# Mutating a nanobody against bacteriocin-protection protein

Target, bacteriocin-protection protein (possibly a single domain of it): MAKKGAVHQLPADLRKALTSSKAVQAAWEDITPLARNEWICWVISAKKVETRSRRIERTRTELMEGMRRPCCWAGCPHR

Starting binder, a 124-residue nanobody: QVQLQESGGGLVQAGGSLRLSCTVSGRTIDTSSMGWFRQAAGKGREFVAAMSMRIGITYHTDSVKGRFTISKDSAKNTMYLQMNSLKPEDTAVYYCAHLSDDGYVKRESDYANWGQGTQVTVSS

Computed backbone of the complex, before any changes:
Amino acid sequence: MAKKGAVHQLPADLRKALTSSKAVQAAWEDITPLARNEWICWVISAKKVETRSRRIERTRTELMEGMRRPCCWAGCPHR
Amino acid sequence: QVQLQESGGGLVQAGGSLRLSCTVSGRTIDTSSMGWFRQAAGKGREFVAAMSMRIGITYHTDSVKGRFTISKDSAKNTMYLQMNSLKPEDTAVYYCAHLSDDGYVKRESDYANWGQGTQVTVSS
């Protein structure tokens, strides 16, 4: 099992979704750097384009529902 | 130590209004998320509303949307729950609580600090 605590860069497609509204952007900036890294890791770990797109949209909507970390995910395996 | 104290509960007729207060000591309210939960007799404690205090985003359970409004007064380090159009099913002990870092606002177990509760009774 790979262990990872790598700080992931915010990919452009996720950044675009996160800046789509002031409210989403504010929510993203309100969570901790660790939480942001977990969302990024979750998004980039998707192998299929459909899955990645779905996770990007879920990041946006779940942040707006008050979720500060990805639900039902074991956490970033990197590092 | 962070301490929370609810006030403003009482007996009110259906259709009436009540405002609950949650005063926080030991920490500024402005850098945290906080929530209101309620527990009816014989039932589990359920999520009512929450606010991210730094950015002002609010969350409500479906049954109170449009009727309850969460707000704050930073100068008094106090969170409020304005409850309008009260129904008998709103009868419960209401608790305020402080969310752990990066907790889910609707998940009771992610809240670290709890007040002692204030009773709200809505008669028909």

The site on the target combines helical residues (Ala23, Ala26, Ala27, Asp30 and Leu63 to Glu65) with loop residues (Thr32, Gly66 to Arg69, Cys72 and Trp73). Numbering runs sequentially along each chain, without an antibody scheme. All structures and outcomes here are computed predictions about the interface, not measurements.

Each candidate is built from the current lead and compared with it. The first lead is the starting nanobody, which has no reliably predicted position on the target.

## S52N

With S52N, in the binder's CDR2, predicted binding is essentially unchanged. Neither Ser52 nor Asn52 gives a dependable complex, so there are no contacts to compare. Serine stays.

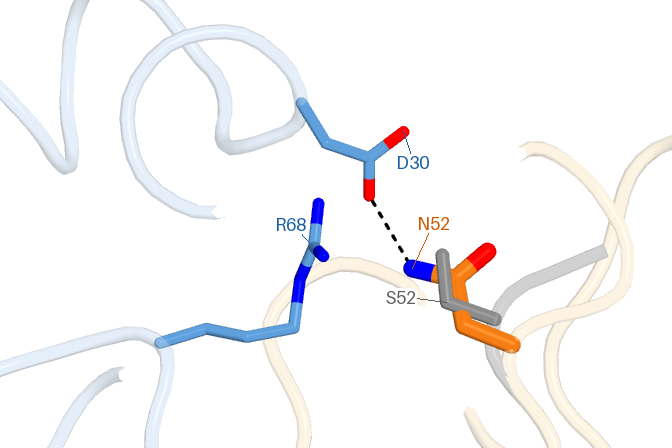
S52N near target Asp30 and Arg68, with the old side chain gray, the new one orange and target residues blue. Here and below, any dashes link polar atoms that lie close in one sampled model; a bond that most other predictions lack is treated as absent in the text.

## D102K

The CDR3 mutation D102K weakens predicted binding. It turns a negative side chain positive, but the binder's placement is uncertain before and after, so no particular contact explains the loss. The lead keeps Asp102.

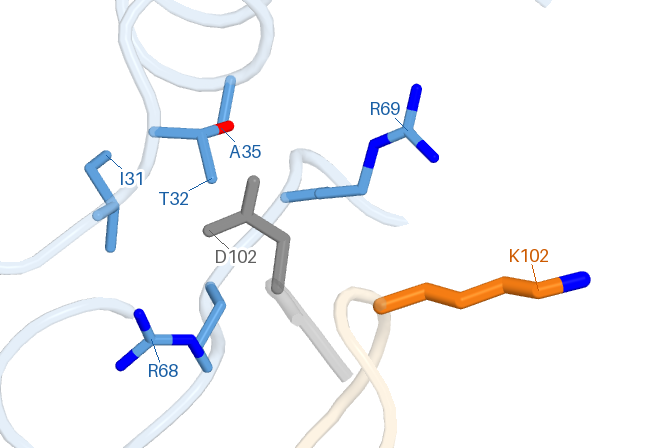
D102K with target Ile31, Thr32, Ala35, Arg68 and Arg69.

## I57M

I57M, in CDR2, is expected to make a stronger binder. A credible complex now emerges, with Met57 resting against the target's Met64. Methionine is longer and more flexible than isoleucine, which may help it reach this nonpolar partner. The candidate becomes the current lead.

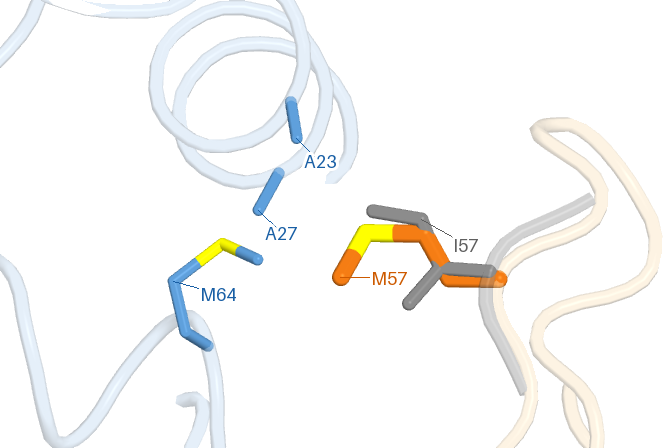
I57M beside target Ala23, Ala27 and Met64.

## L99D

For L99D, in CDR3, predicted binding is much weaker. Leu99 only grazes the target's Arg68, and with Asp99 the complex is no longer well defined. So light a contact hardly explains the drop; the leucine may instead support the binder's own loop. It is retained.

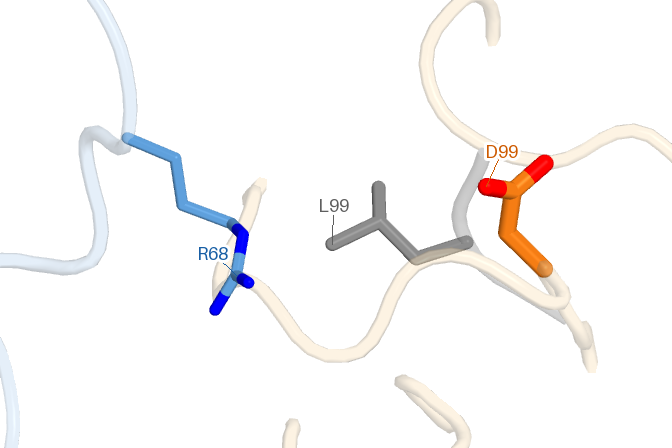
L99D near target Arg68, with the variant laid onto the earlier design's pose.

## Y59T

Y59T, in CDR2, leaves predicted binding about the same. Tyr59 lies against the target's Glu65 and Gly66, whereas Thr59 meets Glu65 and Met67 in a shifted pose. The binder's Ile55, Met57 and Tyr104 pick up target Ala27, Ala23 and Cys71, respectively. Meanwhile Tyr104 and Val105 leave Gly66, breaking a backbone hydrogen bond from Val105. Gains and losses seem to cancel, and the lead keeps tyrosine.

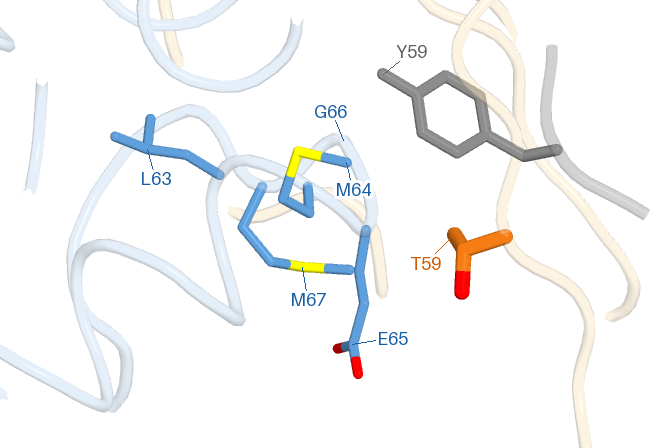
Y59T alongside the target stretch from Leu63 to Met67.

## V105L

Predicted binding is far weaker with V105L, in CDR3. Val105 sits against the target's Gly66, and their backbones share a hydrogen bond. Leu105 yields no trustworthy placement. Valine branches close to the backbone and favors an extended chain, so it may hold this pairing in a way leucine cannot. The mutation is dropped.

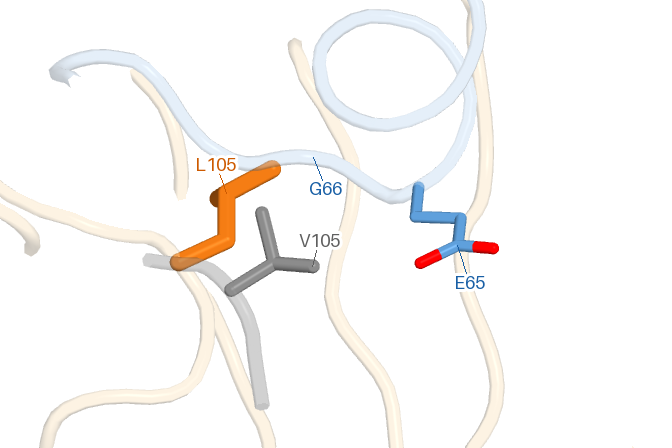
V105L next to target Glu65 and Gly66.

## D102G

D102G gives a candidate expected to bind more weakly. In the current lead, Asp102 forms a salt bridge with the target's Arg68, hydrogen-bonds to Thr32 and its backbone, and touches Ala35 and Arg69. Glycine has no side chain to do this work, and the pose becomes uncertain. Aspartate stays, its charge apparently well suited to the neighboring arginines.

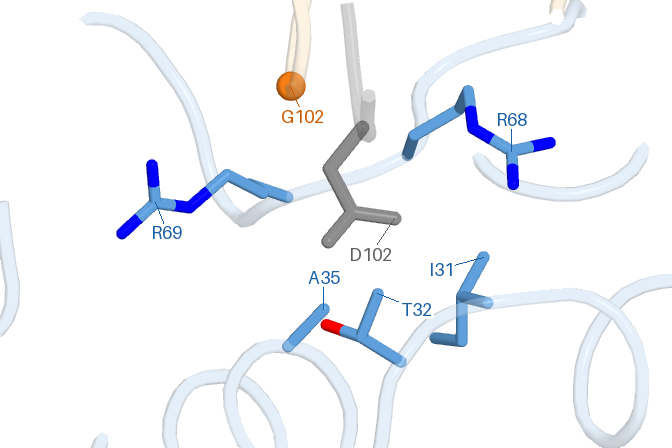
D102G among target Ile31, Thr32, Ala35, Arg68 and Arg69.

## R107Y

With R107Y, in CDR3, predicted binding falls sharply. Arg107 only brushes the target's Cys71, yet the Tyr107 candidate cannot be placed with confidence. The contacts do not account for a loss this large. The lead keeps arginine.

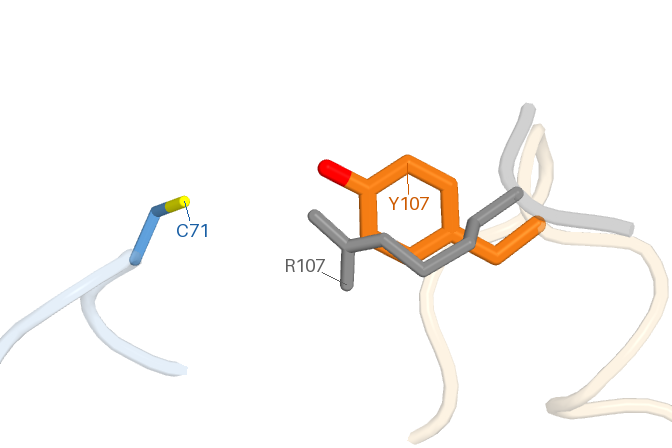
R107Y near target Cys71.

## V105A

V105A is expected to make a weaker binder. Alanine trims the side chain that Val105 sets against the target's Gly66, and no reliable complex remains. Since both a smaller and a larger residue lose ground, valine's particular shape probably matters to the backbone pairing. Val105 stays.

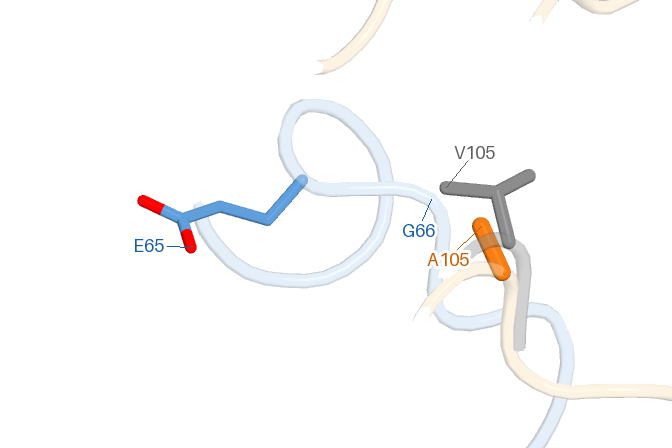
V105A next to target Glu65 and Gly66.

## S33I

S33I, in CDR1, makes predicted binding much stronger. Ser33 scarcely reaches the target's Arg68, while Ile33 packs against it. Arginine has a hydrocarbon stem beneath its charged tip, and a nonpolar neighbor plausibly helps bury it. Elsewhere, the binder's Lys106 gains a salt bridge with target Glu65. This candidate takes over as the lead.

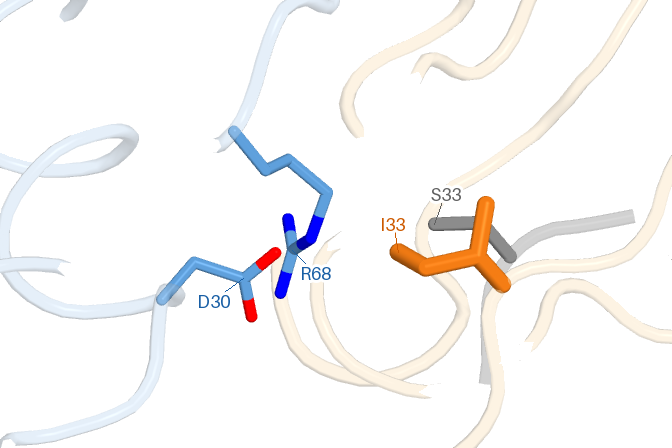
S33I with target Asp30 and Arg68.

## D101Y

Predicted binding is stronger with D101Y, in CDR3. Asp101 has no consistent target contact, and Tyr101 only skims Arg69. The clearer changes are next door: the binder's Asp102 now touches target Ile31, and Gly103 forms a backbone hydrogen bond with target Arg68. The benefit may therefore be indirect, through a better-seated loop. Tyr101 is carried forward.

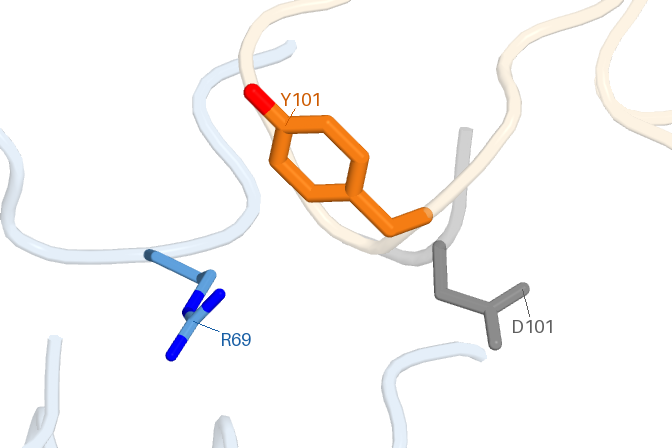
D101Y near target Arg69.

## Y59L

The Y59L candidate is expected to be a far weaker binder. Tyr59 covers the target's Glu65 and Gly66, but with Leu59 the binder's position is unresolved. Size alone is an unlikely reason, since the smaller threonine was tolerated in an earlier lead. Tyrosine and threonine both carry a hydroxyl, which may suit this polar edge, though the contacts do not establish that. Tyr59 remains.

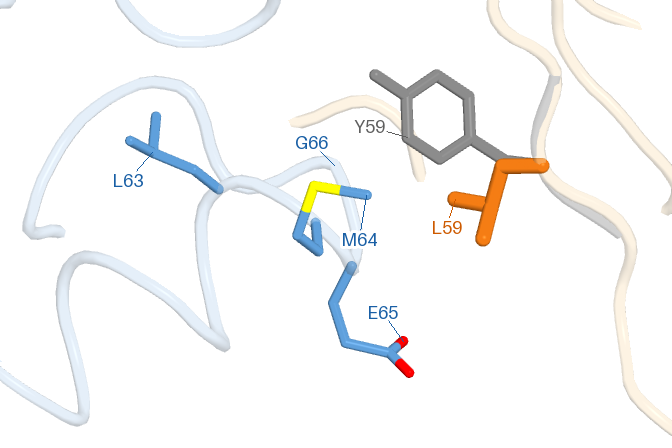
Y59L beside target Leu63 to Gly66, with the variant laid onto the earlier design's pose.

## M57I

M57I restores the original residue, and predicted binding is weaker. In this lead, Met57 spans the target's Ala23, Ala27 and Met64. Ile57 touches Ala26 and Ala27 but misses Met64. This supports the idea that methionine's reach matters, letting it join two helical parts of the site. Met57 is kept.

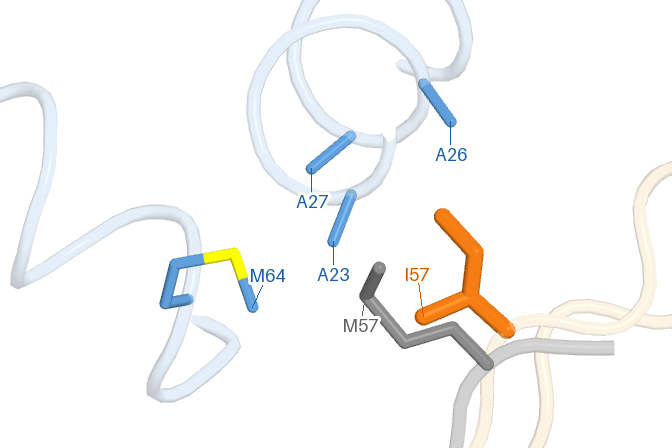
M57I among target Ala23, Ala26, Ala27 and Met64.

## I33Y

I33Y greatly weakens predicted binding. Like Ile33, Tyr33 lies against the target's Arg68, and it adds hydrogen bonds to Asp30 and Arg68. However, the binder's Asp102 loses its packing with target Ile31 and Arg68, and Gly103 loses its backbone bond to Arg68. The bulky ring probably disturbs CDR3, costing more than its new bonds repay. Isoleucine stays.

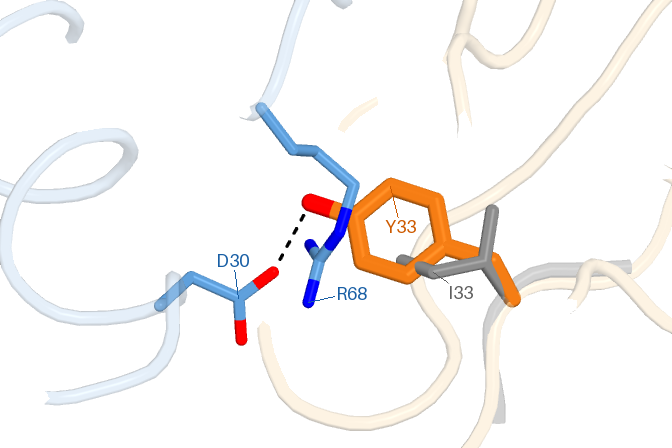
I33Y with target Asp30 and Arg68.

## S52N + G103E

Together, S52N + G103E are expected to give a stronger binder. Asn52 hydrogen-bonds to the target's Asp30, as Ser52 did. In CDR3, Glu103 keeps the backbone bond to target Arg68 and adds packing and a salt bridge with Arg69.

Elsewhere, the binder's Val105 gains contact with Arg68, while its Arg54 comes close to that like charge and loses a hydrogen bond to the target's Glu29 backbone. Asp102 gives up its Ile31 contact and its bond to the Thr32 backbone. The new salt bridge is a plausible source of the gain, but neither mutation is tested alone in this lead, so credit belongs to the pair. Both are carried forward.

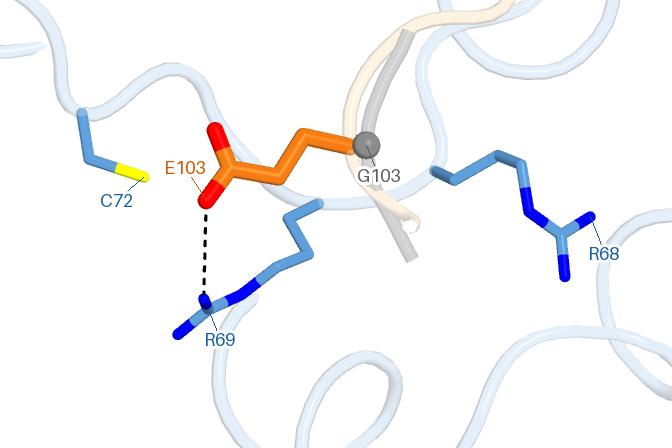
G103E with target Arg68, Arg69 and Cys72.

## D102W

With D102W, predicted binding is much weaker. Trp102 still lies against the target's Arg68 but cannot form the salt bridge that Asp102 makes. The binder's Val105 also loses Arg68, although Arg54 gains a hydrogen bond to the target's Asp30 backbone. Lysine, glycine and tryptophan all fare worse here, suggesting a need for the negative charge. The lead keeps Asp102.

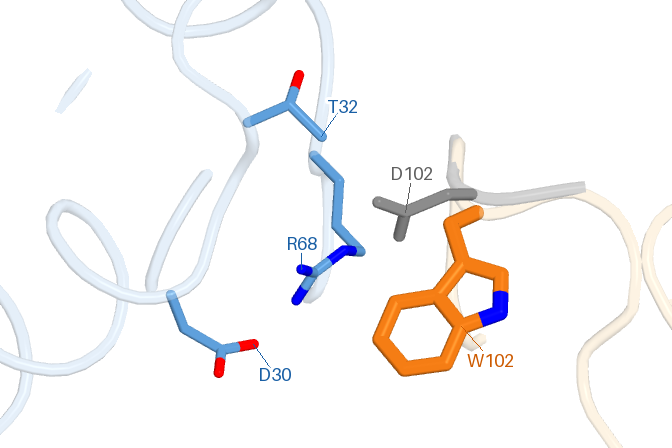
D102W with target Asp30, Thr32 and Arg68.

## The final design

The best design overall carries S33I + S52N + I57M + D101Y + G103E. It has a confidently modelled interface, and its predicted binding is far stronger than the starting nanobody's.

Final sequence: QVQLQESGGGLVQAGGSLRLSCTVSGRTIDTSIMGWFRQAAGKGREFVAAMNMRIGMTYHTDSVKGRFTISKDSAKNTMYLQMNSLKPEDTAVYYCAHLSYDEYVKRESDYANWGQGTQVTVSS

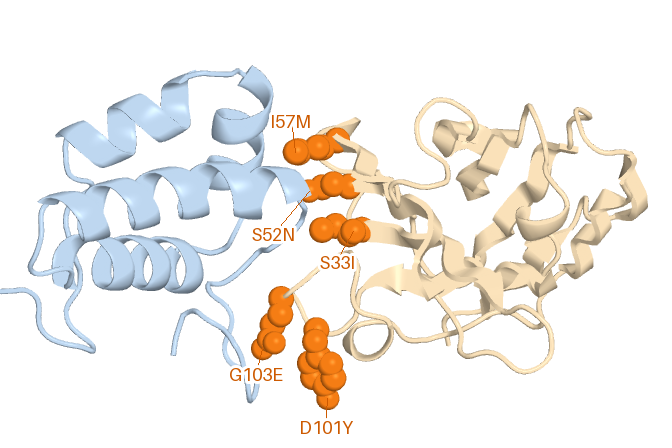
The whole final complex, with the target pale blue, the binder pale orange and side chains that differ from the start as orange spheres.

## What this target wants from a binder

The predictions favor a binder built around the target's Gly66 to Arg69 loop. Acidic side chains at binder positions 102 and 103 pair with Arg68 and Arg69, while a medium-sized nonpolar residue, Ile33, packs against Arg68. Backbone hydrogen bonds from Glu103 and Val105 secure the same loop, with Tyr104 against Gly66 and Met67. Tyrosine is preferred to aspartate at 101, perhaps for seating CDR3.

On the helices, the models favor a long, flexible nonpolar residue at 57 to reach target Met64, and tyrosine at 59 beside Glu65, where threonine is also tolerated in an earlier lead. The binder's Asn52 and Arg54 engage target Asp30, Ile55 rests on Ala26 and Asp30, and Lys106 pairs with Glu65, though the roles of the last three are untested by mutation.

The predictions argue against removing the charge at 102, placing a bulky ring at 33, using leucine at 59, or making Val105 larger or smaller. They also favor keeping Leu99 and Arg107, the latter resting on target Trp73 in the final model: even residues that seem to contribute little contact can be costly to replace.